# An antibody Fv against a Nif11-like leader peptide domain protein

The starting design is an antibody Fv modelled against a Nif11-like leader peptide domain protein from Marinilabiliaceae.

Target sequence: MSIQNAKKFIELVKDNTAFRKEMYKVNGLEGLNKFLREKELTFSEDEFEEAYSLMMFKCQLAEEHDELENTVNLIKLVVV

Starting design: VH: QVQLQQSGAELSKPGASVKMSCKASGYTLTLSDMHWIKQRPGQGLEWIGYIDLFSGGTEYNQNFKDKATLTADKSSSTAYMELSSLTSEDSAVYYCARLGWNGNYWGQGTTLTVSS VL: DIQLTQSPSSLAVSAGDNVTMSCKSSQSLLHEELERILLAWYQQKPGQSPKLLIYWASNRYSGVPDRFTGSGSGTDFTLTISRVQVEDLAIYYCHQYLKGSTFGGGTKLEIK

Predicted structure:
């Protein structure tokens, strides 16, 4: 499910150092899209936004909220 | 694919306010910040600030905190910039842009002329 | 605030020449987590919006001719244009996006 793919992508960037560093090596938006296809983690922009919104809603502590924001900010520096 | 379309030229008087727009279209994996840049005639590029189209969060160049207000309408993928208390120093071309490695996405510019 | 100083402010060369221009940052532009240098070079031709040439200090954007080369690390960065062509007439700006956003003052390239 594509919303589930977006959620899994965010979780991997947050929690898996090797995955995150591999993602940092892609070149441009097309490189990221290729990376997502190879990992079978493709999603639309709307699906990413929905996943992020749901994950933010589930945060119970300020620390969790901050960690998720930091994760998405790192993704922003790699993506559009 | 990605296109940034800015609103048309503005002619304004000193003391007034103006609001201009930047509409994003095309496919993107976008949580990108929308940046605004000023360029006076014959001058370099001056960063005004950005808005996060997803959260509405903003950051401003300190020189523009009292001059510019950035807003967005996420449902229409449109960013807005309002300039207040206009003076002749505000006469410039204003660009919206993505920056960084996606920095090939710039609007065509909105020309603002402020004259007595 | 991070300041960027470009030099020279302008230069004029003949078609076919090689050109080097400099951008110096008041502090390192390395993003430690990404291990990337967050410096870009833009070309602005007369009457046009700026166009991205180089990102991450040395990576050419798609479609940019290989005669454009970005290099440098730390605080000192260089854009080199080999075999300059008439269409390279433009102002070239460096840009940092590590902390906020800063543009250099530009280097105007003229072709004799």
């Amino acid at each position: 499910m594509s919303i589930q793919n977006a959620k899994k992508f965010i979780e991997l960037v947050k929690d898996n150092t090797a995955f995150r560093k591999e993602m940092y090596k892609v070149n441009g938006l097309e490189g990221l899209n290729k990376f997502l296809r190879e990992k079978e983690l493709t999603f639309s922009e709307d699906e990413f936004e929905e996943a992020y919104s749901l994950m933010m809603f589930k945060c119970q502590l300020a620390e969790e909220h901050d960690e998720l924001e930091n994760t998405v900010n790192l993704i922003k520096l790699v993506v559009v | 694919q990605v296109q940034l379309q800015q609103s048309g030229a503005e002619l304004s008087k000193p003391g007034a306010s103006v609001k201009m727009s930047c509409k994003a279209s095309g496919y993107t994996l976008t949580l990108s910040d929308m940046h605004w840049i000023k360029q006076r005639p014959g001058q370099g590029l001056e960063w005004i600030g950005y808005i996060d189209l997803f959260s509405g969060g903003t950051e401003y160049n300190q020189n523009f905190k009292d001059k510019a207000t950035l807003t967005a309408d996420k449902s229409s993928s449109t960013a807005y910039m309002e300039l207040s208390s206009l003076t002749s120093e505000d006469s410039a071309v204003y660009y919206c842009a993505r920056l960084g490695w996606n920095g090939n996405y710039w609007g065509q510019g909105t020309t603002l002329t402020v004259s007595s | 605030d991070i300041q960027l100083t470009q030099s020279p402010s302008s230069l004029a060369v003949s078609a076919g020449d090689n050109v080097t221009m400099s951008c110096k940052s008041s502090q390192s532009l390395l993003h430690e987590e990404l291990e990337r240098i967050l410096l870009a070079w833009y070309q602005q031709k007369p009457g046009q919006s700026p166009k991205l040439l180089i990102y991450w200090a040395s990576n050419r954007y798609s479609g940019v001719p290989d005669r454009f080369t970005g290099s440098g690390s730390g605080t000192d960065f260089t854009l080199t244009i080999s075999r300059v062509q008439v269409e390279d007439l433009a102002i070239y700006y460096c840009h940092q996006y590590l902390k906020g956003s800063t543009f250099g003052g530009g280097t105007k390239l003229e072709i004799k």

All structures here are predicted, and every statement about binding is computed from them rather than measured. Antibody residues are marked heavy or light and numbered sequentially along each chain, not by an antibody convention.

Heavy Asp33 and Asp52 form salt bridges with target Lys76, and heavy Lys74, in the framework, pairs with target Glu49. Heavy Leu31 rests against target Phe48 and Lys76, heavy Phe54 against target Glu49 and Tyr52, and heavy Leu29 and Thr30 against target Leu29 and Val80, respectively. Heavy Trp101 lies across target Gly28, Leu29, Val78 and Val79 and hydrogen-bonds to the backbone of target Leu77.

CDR-L1 gathers around target Tyr24. Light Glu33 packs against it and hydrogen-bonds to it while pairing with target Arg20, light Leu34 touches both it and target Leu77, and light Arg36 hydrogen-bonds to its backbone.

Each round mutates the best design so far, called the current lead, and is compared with it. Mutations carry forward only when they improve the prediction.

## CDR-L1 and CDR-L2

Round 1. What does light Arg36Trp do in CDR-L1?

Result: Predicted binding is weaker. Arginine donates a hydrogen bond to the backbone of target Tyr24, and a bulky, rigid indole may be unable to take its place. The variant has no reliable placement on the target, so its contacts are unknown.

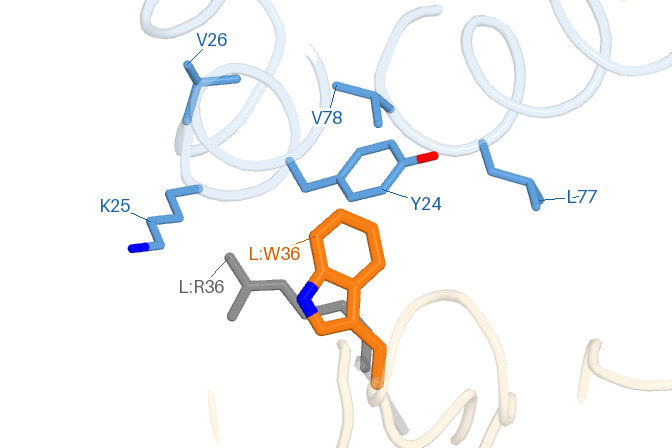
Light Arg36Trp laid onto the earlier pose, with the old side chain in gray, the new one in orange and target Tyr24, Lys25, Val26, Leu77 and Val78 in blue. In every panel, a dashed line is a polar contact in that particular model; the description keeps to bonds found in a majority of the models.

Round 2. How does light Asn59Thr fare in CDR-L2?

Result: The mutation is predicted to be neutral. Either small polar residue only grazes target Asn27. Elsewhere, heavy Thr30 gains a hydrogen bond to target Glu49 as heavy Phe54 leaves that residue, and heavy Trp101 and Asn102 reach target Glu45, all without net benefit.

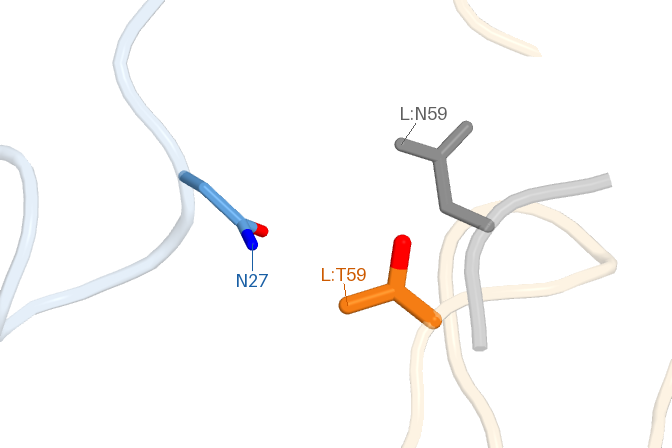
Light Asn59Thr beside target Asn27.

Round 3. What follows from shortening a CDR-L1 side chain with light Leu34Ala?

Result: Predicted binding is about the same. Alanine keeps the contact with target Tyr24 but falls short of target Leu77, suggesting that this second contact is dispensable here. The hydrogen bond from heavy Thr30 to target Glu49 appears again.

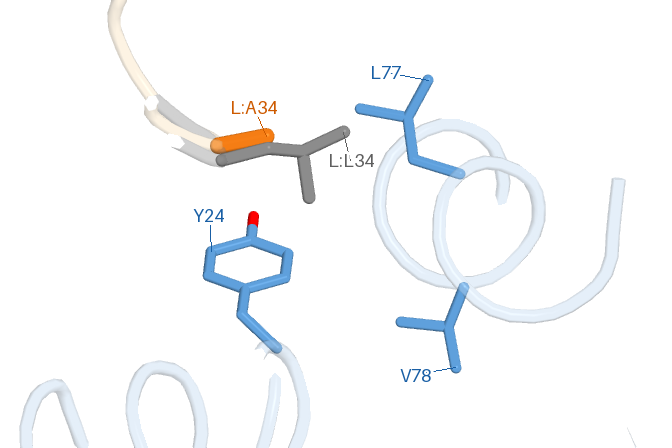
Light Leu34Ala with target Tyr24, Leu77 and Val78.

## The heavy-chain loops and light position 36

Round 4. What happens when heavy Leu31Glu in CDR-H1 joins heavy Trp101Phe in CDR-H3?

Result: The pair comes out behind in the prediction. Glutamate puts a charge where leucine meets target Phe48, while phenylalanine is smaller than tryptophan and lacks the ring NH that can bond to the backbone of target Leu77. Either could be costly, but neither is tried alone, and the variant's position is uncertain.

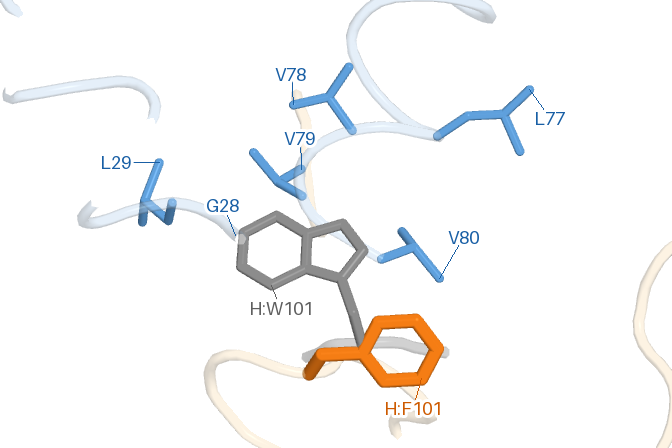
Heavy Trp101Phe among target Gly28, Leu29 and Leu77 through Val80.

Round 5. How does heavy Phe54Leu affect the design at CDR-H2?

Result: The prediction stays level. Leucine keeps the packing against target Glu49 and gives up target Tyr52, so an aromatic ring seems optional at this stage.

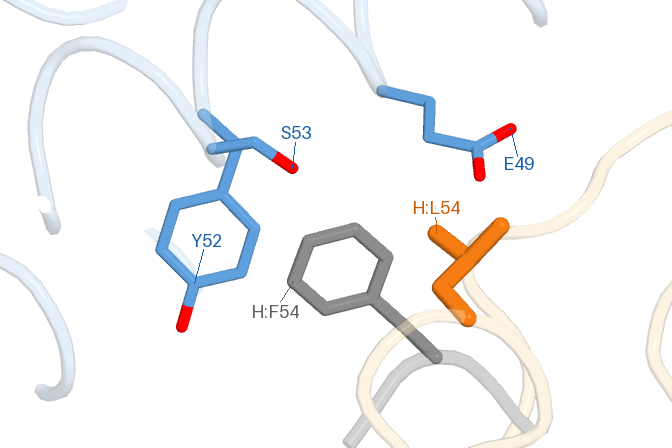
Heavy Phe54Leu near target Glu49, Tyr52 and Ser53.

Round 6. What comes of combining heavy Ser32Ala in CDR-H1 with light Arg36Gln?

Result: Together they are predicted to be neutral. Heavy position 32 has no lasting target contact as either residue. Light Gln36 loses the backbone hydrogen bond and only brushes target Tyr24, while heavy Thr30 gains a bond to target Glu49. A long, neutral, polar side chain appears tolerable in arginine's place, at least in this pairing.

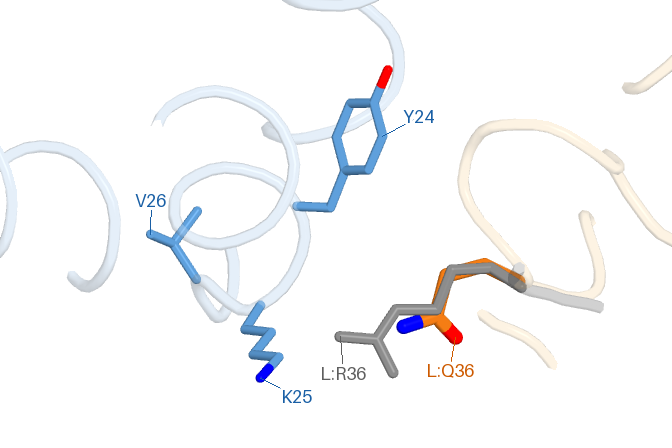
Light Arg36Gln alongside target Tyr24, Lys25 and Val26.

Round 7. How does heavy Phe54Leu behave alongside light Arg36Val?

Result: There is a predicted loss. No dependable arrangement of the complex emerges. Since heavy Phe54Leu is neutral alone, suspicion falls on the valine, whose short nonpolar side chain cannot hydrogen-bond to target Tyr24, though a joint effect remains possible.

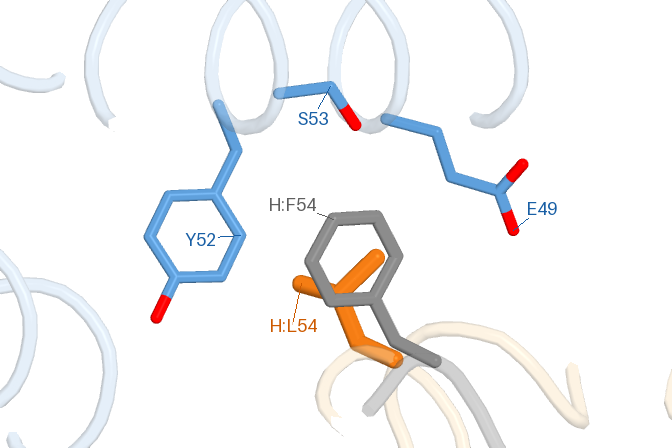
Heavy Phe54Leu, one of the paired mutations, with target Glu49, Tyr52 and Ser53.

Round 8. What does reversing a charge with light Arg36Glu do?

Result: The mutation is predicted to be deleterious. Glutamate resembles glutamine in size, but it is negative and cannot donate a hydrogen bond, which probably suits the backbone carbonyl of target Tyr24 poorly. The modelled complex is too uncertain to confirm this.

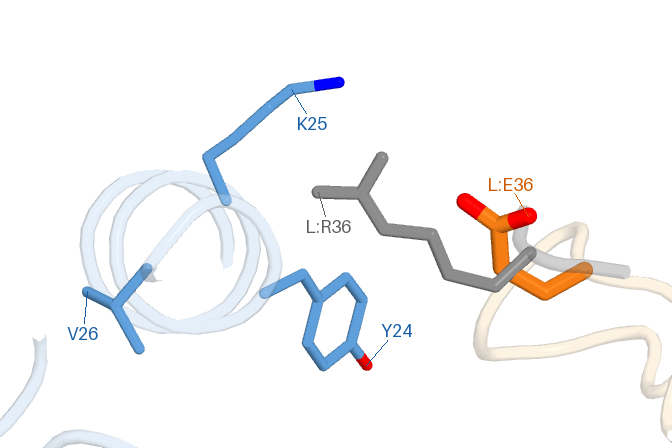
Light Arg36Glu beside target Tyr24, Lys25 and Val26.

Round 9. What is the effect of heavy Leu29Met in CDR-H1 together with light Arg36Leu?

Result: Predicted binding weakens. Methionine alters a side chain that rests on target Leu29, and leucine removes the light chain's donor to the target Tyr24 backbone. The second change fits the earlier pattern, but the two are not separated, and the variant cannot be placed with confidence.

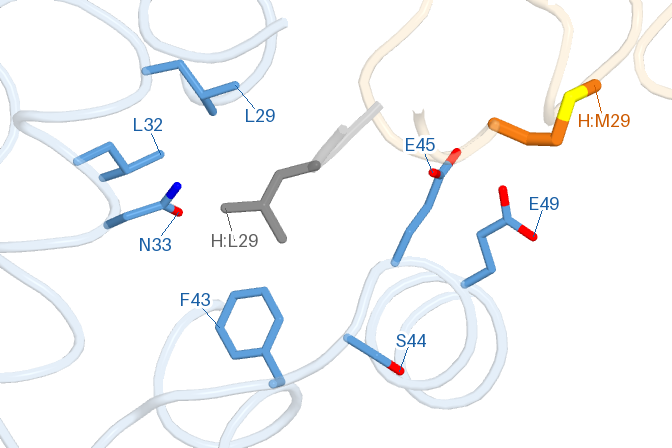
Heavy Leu29Met laid onto the earlier pose, near target residues including Leu29, Leu32, Phe43 and Glu45.

## CDR-H3 and the light-chain loops

Round 10. What happens when heavy Asn102Lys adds a positive charge to CDR-H3?

Result: Predicted binding is essentially unchanged, so the starting design remains the current lead. Asparagine hardly reaches target Val79, whereas lysine packs against target Glu45 and forms a salt bridge with it. Heavy Leu31 also picks up target Tyr52. The cost of desolvating and ordering a lysine may cancel what the bridge offers.

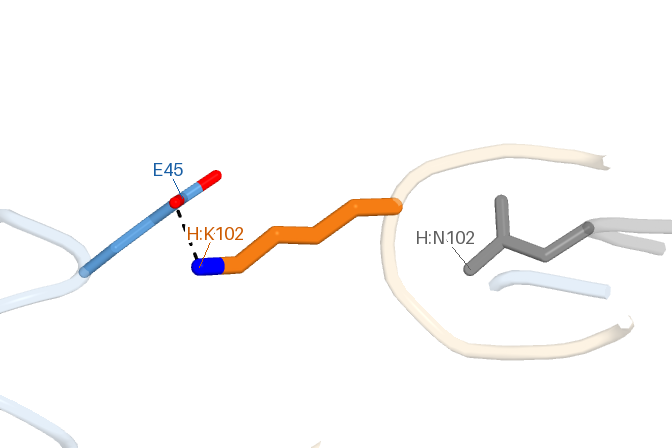
Heavy Asn102Lys and target Glu45, with the old binder laid onto the new pose.

Round 11. How do heavy Asn102Gly and light Asn59Asp fare together?

Result: The pair brings a predicted gain and becomes the current lead. Light Asp59 hydrogen-bonds to target Asn27, which asparagine only grazes, and heavy Gly102 trades a faint contact with target Val79 for one with target Leu29. Heavy Thr30 bonds to target Glu49, light Leu34 reaches target Leu74, and light Tyr55 meets target Val80.

A carboxylate is a good acceptor for an amide, and glycine may let CDR-H3 settle more easily. Neither mutation is tried alone, so the credit stays with the pair.

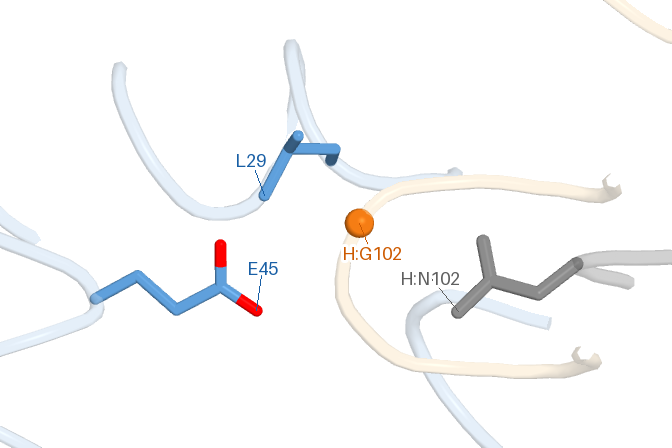
Heavy Asn102Gly near target Leu29 and Glu45, with the old binder laid onto the new pose.

Round 12. What does light Arg36Ile do in this background?

Result: Predicted binding is far weaker. Isoleucine is branched and nonpolar, with nothing to replace the hydrogen bond to the target Tyr24 backbone. No trustworthy contacts can be read from the variant, but the outcome fits a preference for a flexible polar donor here.

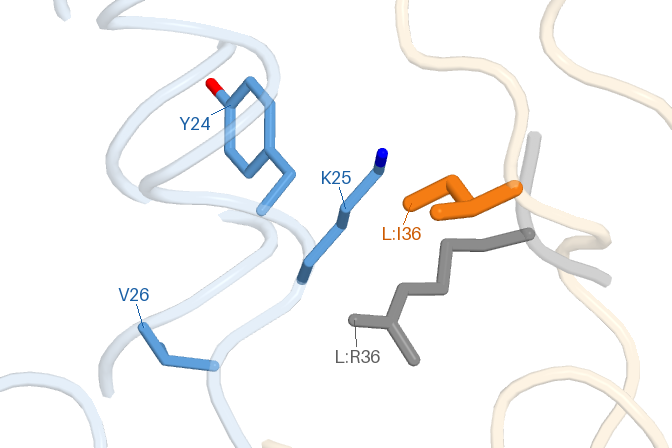
Light Arg36Ile with target Tyr24, Lys25 and Val26.

Round 13. How does the design respond to heavy Leu99Ile in CDR-H3?

Result: It comes out even in the prediction. Neither isomer holds a steady contact with the target, which may explain the indifference. Heavy Trp101 gains packing against target Leu29 without an evident benefit.

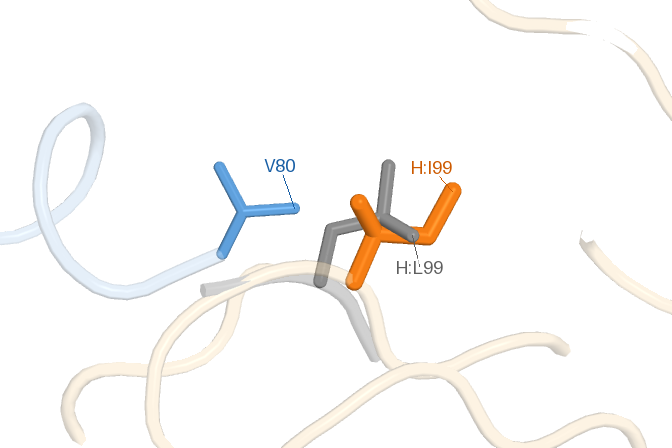
Heavy Leu99Ile and target Val80.

## Around CDR-L1 and CDR-H1

Round 14. What does the same exchange do in CDR-L1, as light Leu34Ile?

Result: Predicted binding is stronger, and the mutation joins the current lead. Leucine touches target Tyr24, Leu74 and Leu77, while isoleucine keeps Tyr24 and Leu77 but loses Leu74. The contacts do not explain the gain, although branching nearer the backbone might steady the loop.

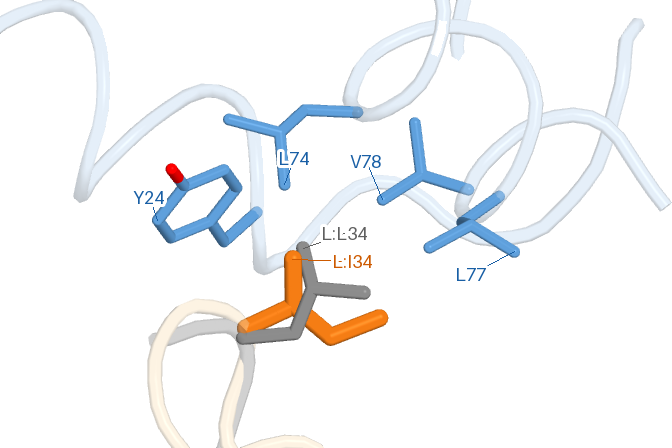
Light Leu34Ile among target Tyr24, Leu74, Leu77 and Val78.

Round 15. What follows from heavy Asp33Asn in CDR-H1 plus heavy Asn104Asp in CDR-H3?

Result: The variant comes out ahead in the prediction, and both mutations carry forward. At heavy position 33, the salt bridge to target Lys76 becomes a hydrogen bond. Heavy position 104 has no stable target contact before or after, and light Trp56 gains packing against target Val80.

With heavy Asp52 also available to the lysine, a neutral amide may hold it without crowding negative charges together. An indirect effect of heavy Asp104 on its loop is also possible.

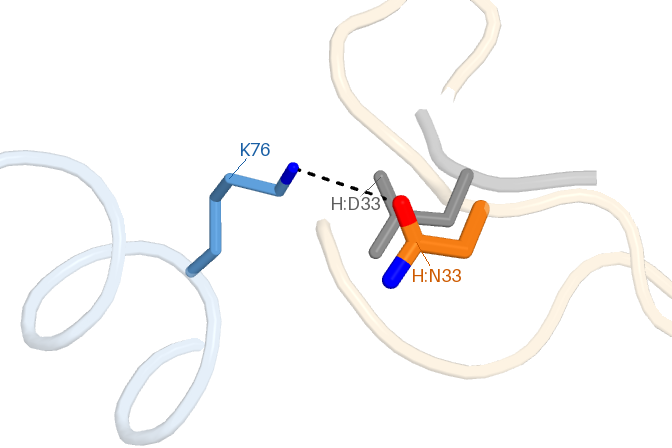
Heavy Asp33Asn beside target Lys76.

Round 16. How does light His31Thr fare in CDR-L1?

Result: The predicted loss is large. In the current lead, histidine lies against target Leu77, and the shorter threonine makes no lasting contact. Heavy Trp101 also loses its packing with target Phe48 and its backbone-to-backbone hydrogen bond with target Val79, and light Trp56 leaves target Val80. The histidine ring may help position the target's C-terminal stretch for both chains.

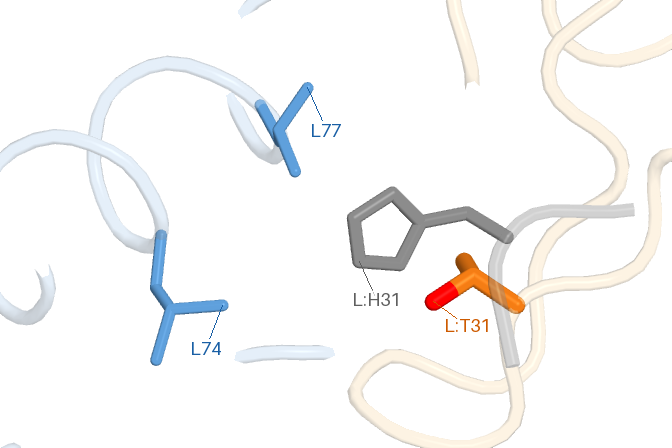
Light His31Thr near target Leu74 and Leu77.

Round 17. What does a larger side chain do in CDR-H1, with heavy Leu29Phe?

Result: The mutation is predicted to be beneficial and is kept. In the current lead, heavy Leu29 touches target Glu49, yet phenylalanine has no steady target contact. Instead, neighbouring heavy Thr28 gains a backbone hydrogen bond with target Glu45, a hydrogen bond to target Asp46 and packing against target Glu49. Heavy Leu31 loses a backbone hydrogen bond with target Lys76. The ring probably acts indirectly, by reshaping the loop.

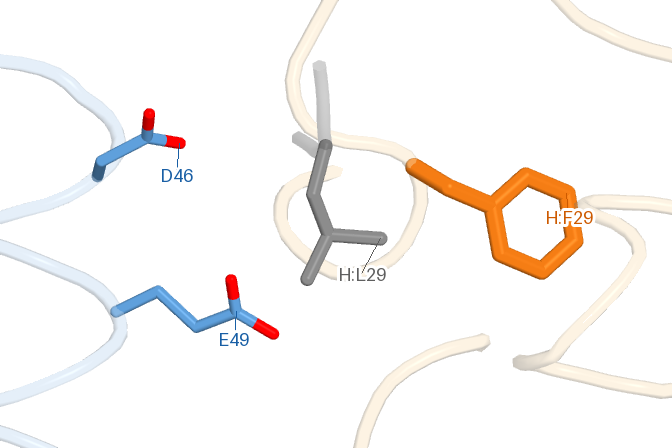
Heavy Leu29Phe with target Asp46 and Glu49.

## The whole interface

The best design is the product of round 17, combining heavy Leu29Phe, Asp33Asn, Asn102Gly and Asn104Asp with light Leu34Ile and Asn59Asp. Its predicted binding is far stronger than that of the start, and its interface is modelled with moderate confidence.

Final design: VH: QVQLQQSGAELSKPGASVKMSCKASGYTFTLSNMHWIKQRPGQGLEWIGYIDLFSGGTEYNQNFKDKATLTADKSSSTAYMELSSLTSEDSAVYYCARLGWGGDYWGQGTTLTVSS VL: DIQLTQSPSSLAVSAGDNVTMSCKSSQSLLHEEIERILLAWYQQKPGQSPKLLIYWASDRYSGVPDRFTGSGSGTDFTLTISRVQVEDLAIYYCHQYLKGSTFGGGTKLEIK

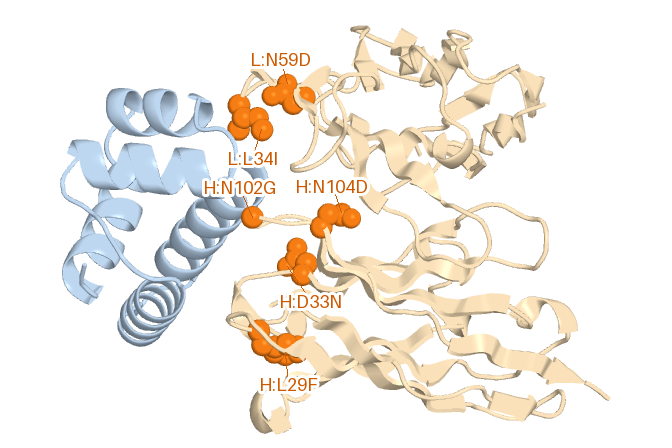
The final complex, with the target in pale blue, the binder in pale orange and side chains that differ from the start as orange spheres.

## What the predictions favor against this target

The predictions favor rings and hydrophobic side chains around the target's C-terminal stretch. Light His31, Ile34, Leu38 and Tyr97 surround target Leu77, light Tyr55 and Trp56 cover target Val80, and heavy Trp101 packs against target Phe48, Ile75, Lys76 and Val79. Isoleucine is the preferred residue tried at light position 34.

The polar sites call for matching partners. Heavy Thr28 and Thr30 offer hydrogen bonds to the acidic patch of target Glu45, Asp46 and Glu49, apparently helped by heavy Phe29. Heavy Asn33 and Asp52 hold target Lys76, light Glu33 pairs with target Arg20, and light Asp59 bonds to target Asn27. The evidence supports heavy Asn33 only together with heavy Asp104, and light Asp59 only together with heavy Gly102.

At light position 36, beside the target Tyr24 backbone, the predictions favor a long, flexible hydrogen-bond donor: arginine, with glutamine apparently tolerated. They argue against hydrophobic or acidic residues there, against light His31Thr, and against combining heavy Leu31Glu with heavy Trp101Phe.